Q: The target is bifunctional 4-hydroxy-2-oxoglutarate aldolase/2-dehydro-3-deoxy-phosphogluconate aldolase.

Target sequence: MKKFEVIKSLTDTGVVAVVRAENAQQGIEISKACLAGGINAIELTFTVPNADEVIKTLVKEFGDEMLIGAGTVLDSETARIAILAGSKYIVSPGFDLETAKLCNRYQVPYMAGCMTITEIITAMEAGVDIVKVFPGSAYGPDFVKAVKGPLPQANIMPTGGVSLDNVDRWIKNGCVAVGVGSDLTAPAKHGDYAGVTELAKQFVQKVAEARR

Starting minibinder sequence: GLELSDEEAQARLEEIREAFKEAGEEDPETREPAVFDEDGEPKKNPKVPYVILFIGHVGEKLDDEQYLELEARLAAADSFEEARAAYEEFINQ

Here is the predicted structure of the unmutated complex.
């Protein structure tokens, strides 16, 4: 899948599931539940044990139906491992220039975490097409308007603190997508994957409604 | 308004730092905090909370040059008092 097609697919649904898990099986079950709810993109975090093997498994099982990306990718070495495992995009909590260069070399989207306008400009100059604003809870949805004043061309995806109660404001203020973690995946802590599917449906619906 | 009391600013700063601590991603190799330290301070740019606080409060009223100038001054502050002084100077010009 080409970089442009990956970016378009991510923004079409507008919800990326951030999957943290205690083990590989839980990560797979959460990902299945998200897909069943209409979330077509997941970011498997490198905090998951054996994350590269989990990514390989997810790509084999769901790669035709879902975009599988890697999260918590802190350096270019980890990014290369994630790409080899079949990741279609790379997500990080912070910007790393060497990771950006590697992602550009392999034409894989790099969604780097940024906390200031200067960091956003630096990331965009390095070829980042969607900047991650992280953690979103430190900013609140109104910060998107502050950023888009001087940078109306910026494509923003907040992560951290995105909930059913505020996702509409994030989208209406100009975000191209949102990353959702525990507000989506928490039922999995009790084995309630149907609950994850139901929350996934609600997030997808909320984004679609905010875009109308 | 653009005005922000010391009490409101300090409360907001604490909220921002708590949000960073709660975001708590770990480096998978070292198992230490990846982007933020144990106190919620950004490792790469520990002045970011001041930027979020005052730039977030100002909103969308700035042109590109004003925004970049204020951001740079807030990021250069070595204390809350310096950051607040930079903000006050900005809103009174």

A: All structures and binding effects here are model predictions, so experiments might show something different.

Q: The binder's Ala23 rests on target Phe134 and Pro135. Its Glu71 lies against target Thr116, Ile117 and Thr118, hydrogen bonding to the backbone of the latter two and to the Thr118 side chain. Would p.Ala23Phe/p.Glu71Gln help or hurt?

A: Hurt, the prediction says. The mutant has no reliable placement on the target. Phenylalanine may be too bulky, or glutamine a poorer hydrogen bond acceptor, but their effects cannot be separated.

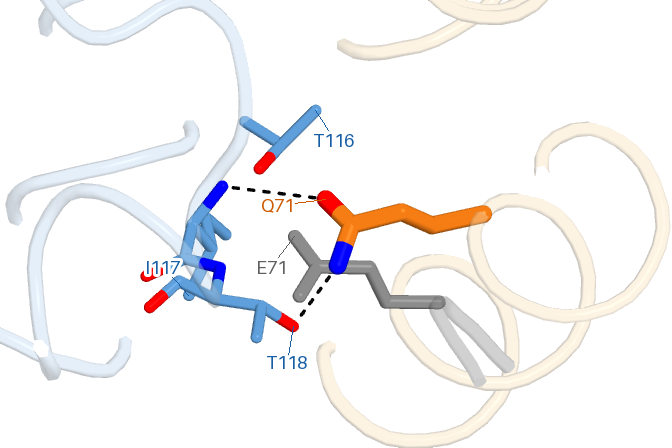
The p.Glu71Gln site, with the old side chain gray, the new one orange, and target Thr116, Ile117 and Thr118 blue. Only one of the repeated predictions is pictured each time, with dashes for its possible hydrogen bonds; only those that persist from model to model count as bonds in the text.

Q: Binder Arg84, in helix 4, makes no steady target contact. With p.Arg84Glu, would the binder hold on more firmly?

A: No, less firmly, as modelled, and its position becomes uncertain. The contacts do not explain this.

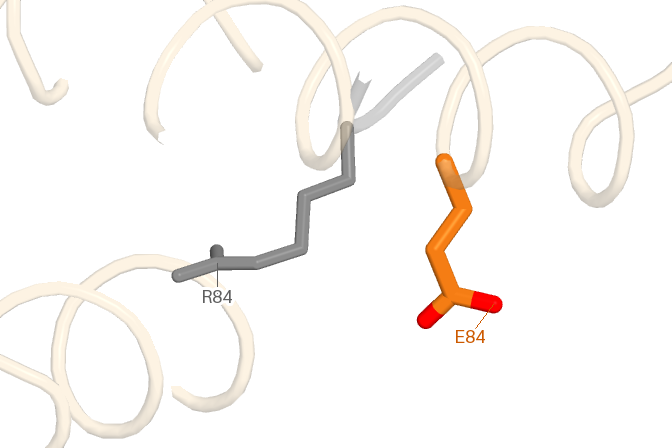
The p.Arg84Glu mutant overlaid on the parent pose, with no target residue near enough to draw.

Q: Binder Tyr67, in helix 3, touches target Ile117, Ala146 and Pro150. Does the p.Tyr67Trp mutant bind more tightly than the parent sequence?

A: No, predicted binding is weaker. No dependable pose emerges, perhaps because the larger ring crowds this nonpolar patch.

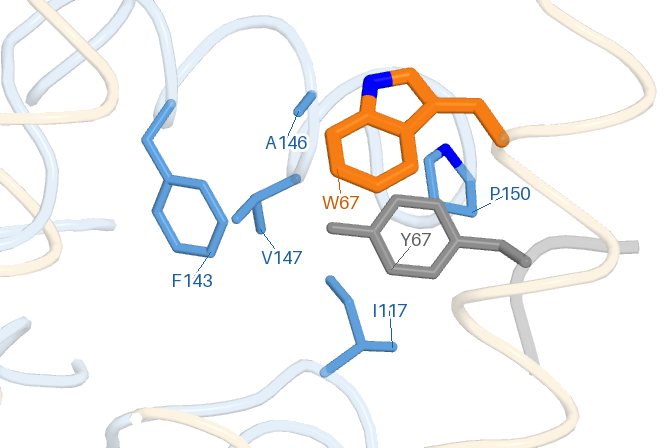
The p.Tyr67Trp mutant overlaid on the parent pose, near target Ile117, Ala146 and Pro150.

Q: Does p.Tyr67Asp, facing that same patch, strengthen the hold?

A: No, binding is expected to weaken. The new contacts are uncertain, but a charge among nonpolar side chains would probably lose water without gaining a partner.

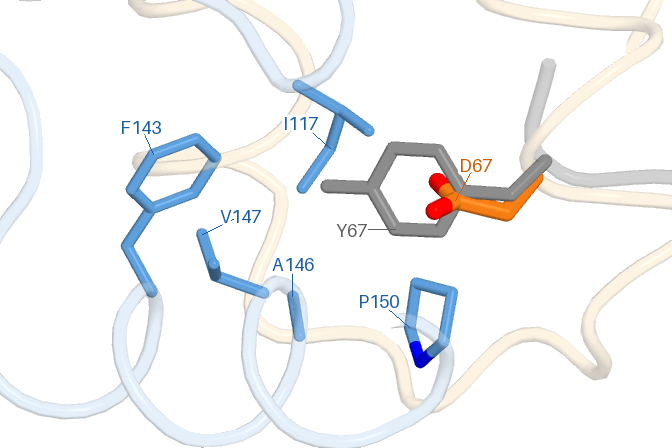
The p.Tyr67Asp mutant overlaid on the parent pose, near target Ile117, Ala146 and Pro150.

Q: Next along the binder, Leu68 leans on target Ile121. Would p.Leu68Ala help or hurt?

A: It is predicted to hurt. The mutant finds no clear placement, and alanine is plausibly too short to keep that hydrophobic contact.

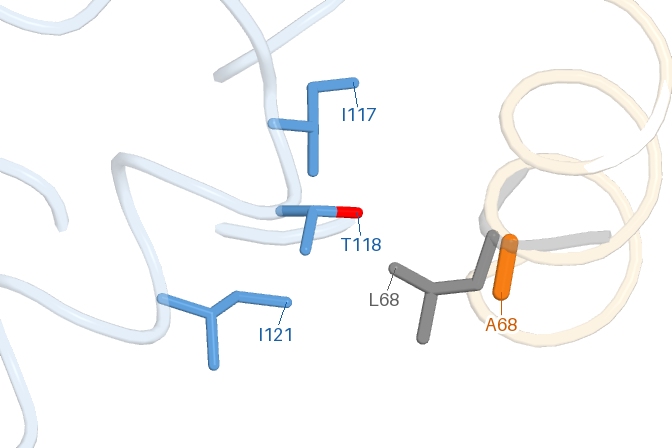
The p.Leu68Ala site beside target Ile117, Thr118 and Ile121.

Q: If p.Glu71Tyr replaces the glutamate bonded to target Ile117 and Thr118, does the binder hold more firmly?

A: No, the computed hold is looser, with no trustworthy pose. An aromatic ring probably cannot reproduce the way a carboxylate accepts hydrogen bonds from backbone amides.

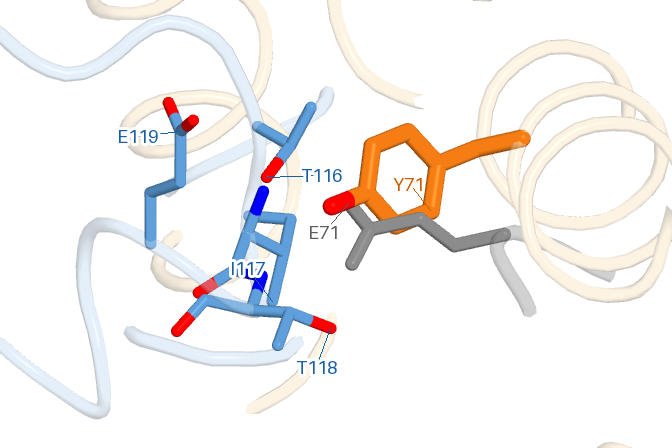
The p.Glu71Tyr mutant overlaid on the parent pose, beside target Thr116 through Glu119.

Q: Binder Asp64, in helix 3, touches target Pro150. Does p.Asp64Thr/p.Glu71Leu, which also replaces that hydrogen-bonding glutamate, bind more tightly?

A: No, modelled binding is weaker, and the arrangement is unresolved. Leucine's side chain cannot hydrogen bond, a likely cost, although threonine's share is unknown.

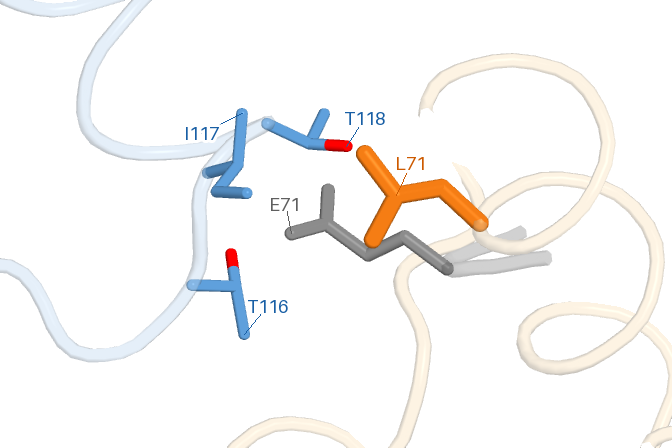
The p.Glu71Leu site beside target Thr116, Ile117 and Thr118.

Q: Binder Ala19, in helix 1, sits against target Ser137 and Ala138. Does p.Ala19Ser strengthen binding?

A: No, predicted binding gets weaker, and the mutant cannot be placed with confidence. The hydroxyl may lack a partner in this close contact, or serine may destabilize the helix.

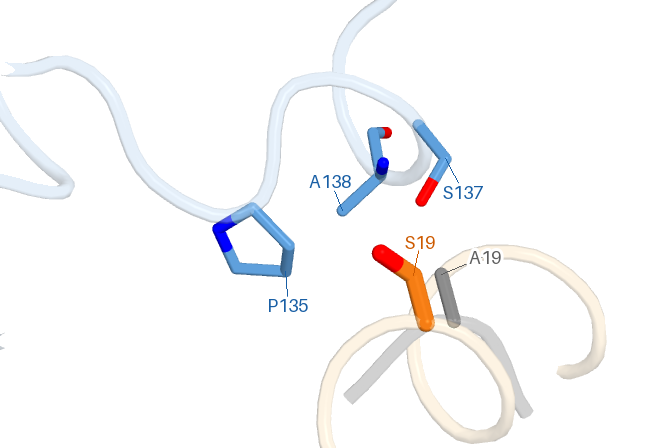
The p.Ala19Ser mutant overlaid on the parent pose, near target Pro135, Ser137 and Ala138.

Q: The binder's loop residue Pro42 and helix 2 residue Val48 both touch target Met115. Would p.Pro42Trp/p.Val48Trp help or hurt?

A: Hurt, by prediction, leaving no convincing complex. Two large rings may overcrowd the methionine, and losing proline could also alter the loop.

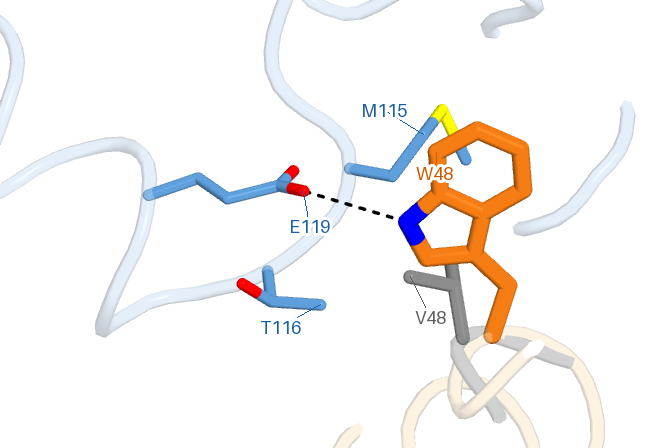
The p.Val48Trp site beside target Met115, Thr116 and Glu119.

Q: With p.Asp64Leu alone, replacing the aspartate against target Pro150, would the binder hold more firmly?

A: Yes, more firmly in the prediction, and this becomes the parent sequence. Binder Leu64 touches both Pro150 and Leu151 of the target, a nonpolar loop segment that probably suits leucine better than a charge. Elsewhere, binder Glu26 gains a hydrogen bond to target Ser182, while binder Phe36 leaves target Met115.

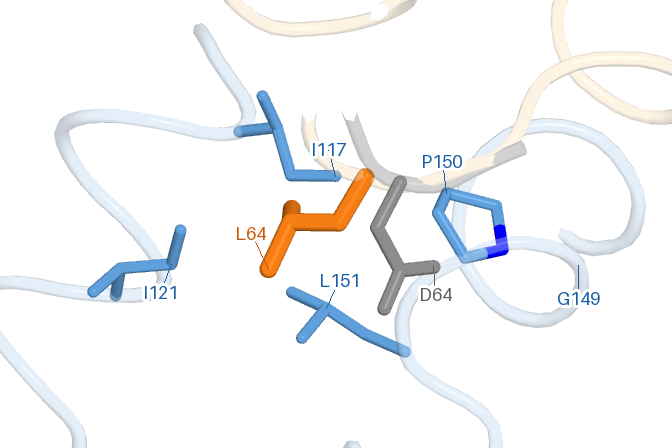
The p.Asp64Leu site near target Ile117, Ile121, Pro150 and Leu151.

Q: Binder Tyr67 now touches target Ile117 and Pro150. Does the p.Tyr67Leu mutant bind more tightly than the parent sequence?

A: Yes, it is predicted to bind more tightly, so the mutation is carried forward. Leucine keeps both contacts, and binder Leu68 now reaches target Ile117, though binder Glu26 loses its bond to target Ser182. Given the tryptophan and aspartate results, this patch seems to prefer a nonpolar side chain of moderate size.

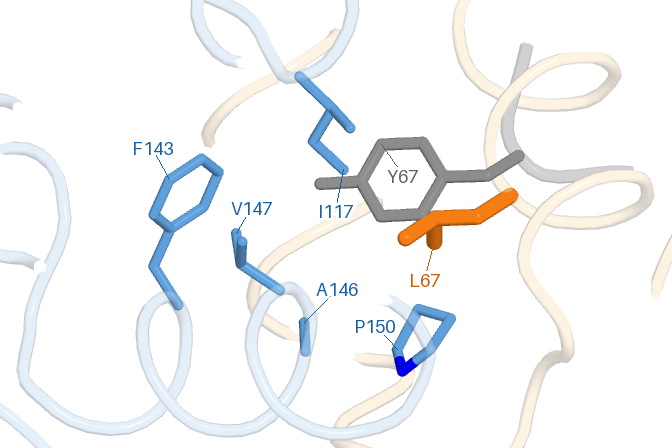
The p.Tyr67Leu site near target Ile117, Phe143, Ala146 and Pro150.

Q: In the parent sequence's loop, Asp27 forms a salt bridge with target Arg20, and Thr30 touches target Pro93. Does p.Asp27Thr/p.Thr30Trp strengthen the hold?

A: No, computed binding stays roughly level, and neither mutation is kept. Binder Thr27 meets target Thr72, while binder Trp30 spans target Pro93 and Phe134. The added packing may offset the lost salt bridge, though contacts also change elsewhere.

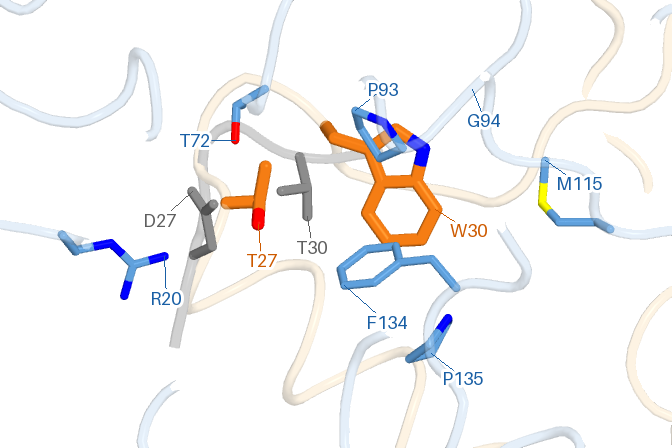
The p.Asp27Thr/p.Thr30Trp sites near target Arg20, Thr72, Pro93 and Phe134.

Q: Binder Ile16, in helix 1, contacts target Ala138, and binder Gly56, in helix 2, just grazes target Asp142 and Phe143. Would p.Ile16Leu/p.Gly56His help or hurt?

A: Hurt, as modelled. Leucine keeps its contact, and histidine lies against target Tyr139 and bonds to its backbone. However, binder Arg12 loses its hydrogen bonds to the backbone of target Ala138 and Tyr139, and binder Ile52 leaves that alanine. The pair may displace more than it adds.

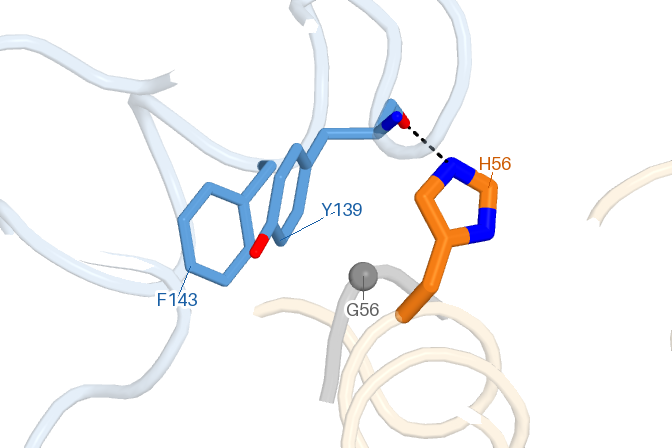
The p.Gly56His site beside target Tyr139 and Phe143.

Q: Binder Glu71 still bonds to target Ile117 and Thr118. Would p.Glu71Ala give a firmer hold?

A: No, the predicted hold is far weaker, with no reliable pose. Alanine adds no bulk, so the likely cause is the loss of glutamate's hydrogen bonds and packing.

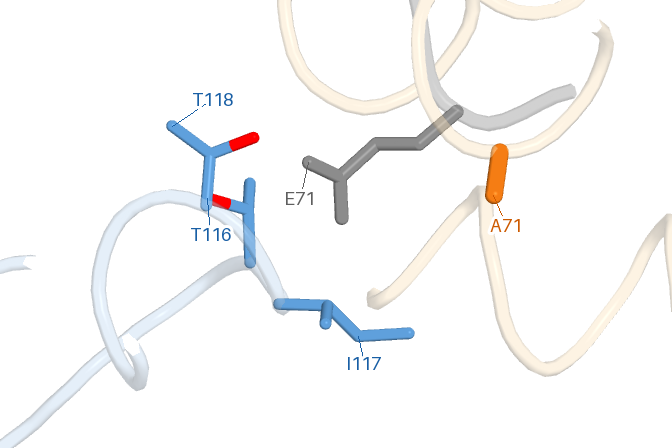
The p.Glu71Ala mutant overlaid on the parent pose, beside target Thr116, Ile117 and Thr118.

Q: The binder's loop residue Arg31 brushes target Pro93, Gly94 and Phe95, while its Ile52, in helix 2, rests on target Ala138 and Tyr139. Does p.Arg31Thr/p.Ile52Met bind more tightly?

A: No, predicted binding is essentially unchanged, so the parent sequence stays. Threonine makes no lasting contact, while methionine keeps isoleucine's partners and adds target Met115. Gains and losses elsewhere may even things out.

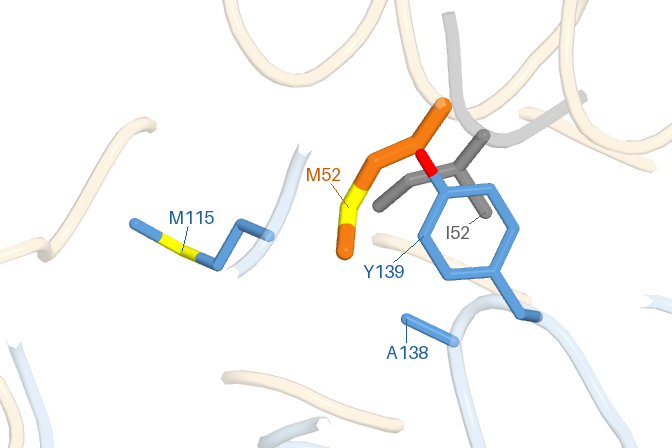
The p.Ile52Met site near target Met115, Ala138 and Tyr139.

Q: Does p.Ala19Leu/p.Glu71Tyr strengthen binding? It replaces the alanine against target Ser137 and Ala138, and the glutamate bonded to target Ile117 and Thr118.

A: No, modelled binding gets much weaker, and no clear pose remains. Tyrosine at binder position 71 is already unfavorable alone in the starting sequence. Leucine might add crowding, but its effect is not isolated.

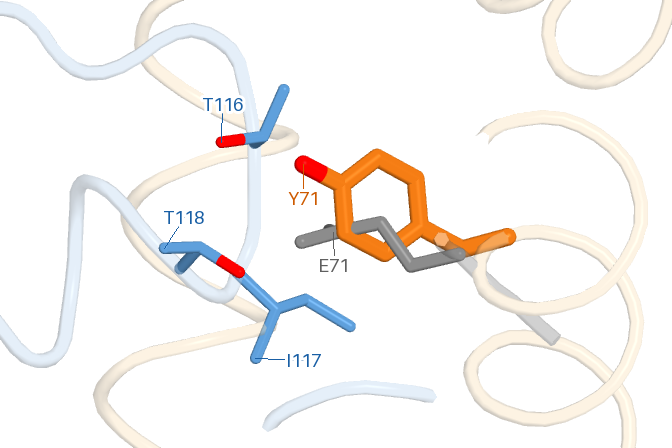
The p.Glu71Tyr site overlaid on the parent pose, beside target Thr116, Ile117 and Thr118.

Q: Binder Thr30 touches target Pro93, while binder Ala75, in helix 3, has no steady partner. Would p.Thr30Ser/p.Ala75Leu help or hurt?

A: Help, by a large predicted margin, and both mutations join the parent sequence. The binder shifts, with its Ser30 on target Phe134 and its Leu75 on target Thr116. Binder Pro28 meets target Arg20, and binder Glu29 bonds to the backbone of target Thr72, though it also nears the like charge of target Glu43. Binder Arg12 loses its backbone bonds to target Ala138 and Tyr139, and binder Ile16 leaves that alanine. Leucine's reach and a resettled loop may both contribute, so neither mutation gets sole credit.

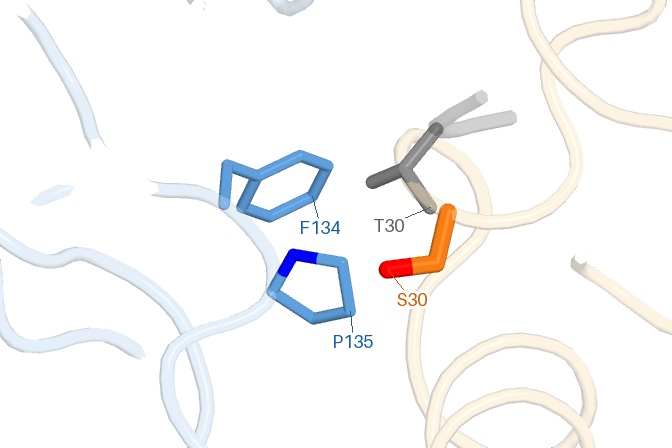
The p.Thr30Ser site near target Phe134 and Pro135, with the previous binder overlaid on the new pose.

Q: Which sequence ranks best overall?

A: The p.Thr30Ser/p.Asp64Leu/p.Tyr67Leu/p.Ala75Leu mutant, which has a confidently modelled interface and is predicted to bind far better than the start.

Its sequence: GLELSDEEAQARLEEIREAFKEAGEEDPESREPAVFDEDGEPKKNPKVPYVILFIGHVGEKLDLEQLLELEARLLAADSFEEARAAYEEFINQ

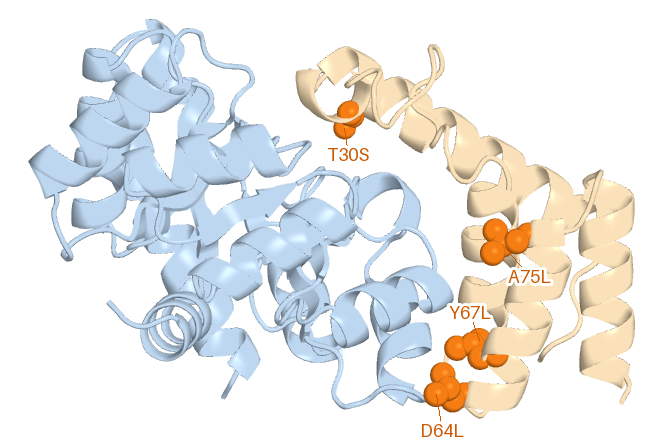
The whole complex, with the target pale blue, the binder pale orange, and side chains that differ from the start as orange spheres.

Q: What does this target want from a binder?

A: The predictions favor glutamate at binder position 71, hydrogen bonding to target Ile117 and Thr118 at the start of a helix. Around it they favor medium-sized nonpolar side chains: leucines at binder positions 64, 67 and 68 cover target Ile117, Ile121, Pro150 and Leu151. Binder Leu75 and Ser30 are supported only as a pair.

In the best model, binder Phe20 and Phe36 also cover the area around target Pro135, and binder Glu29 and Asp27 form salt bridges with target Lys132 and Arg20, respectively, although no mutant isolates their value.

The predictions argue against replacing binder Glu71, shortening Leu68 to alanine, or placing tryptophan or aspartate at 67, serine at 19 or glutamate at 84. Extra bulk at binder positions 19, 23, 42, 48 and 56 also looks unfavorable, but that evidence comes only from paired mutations.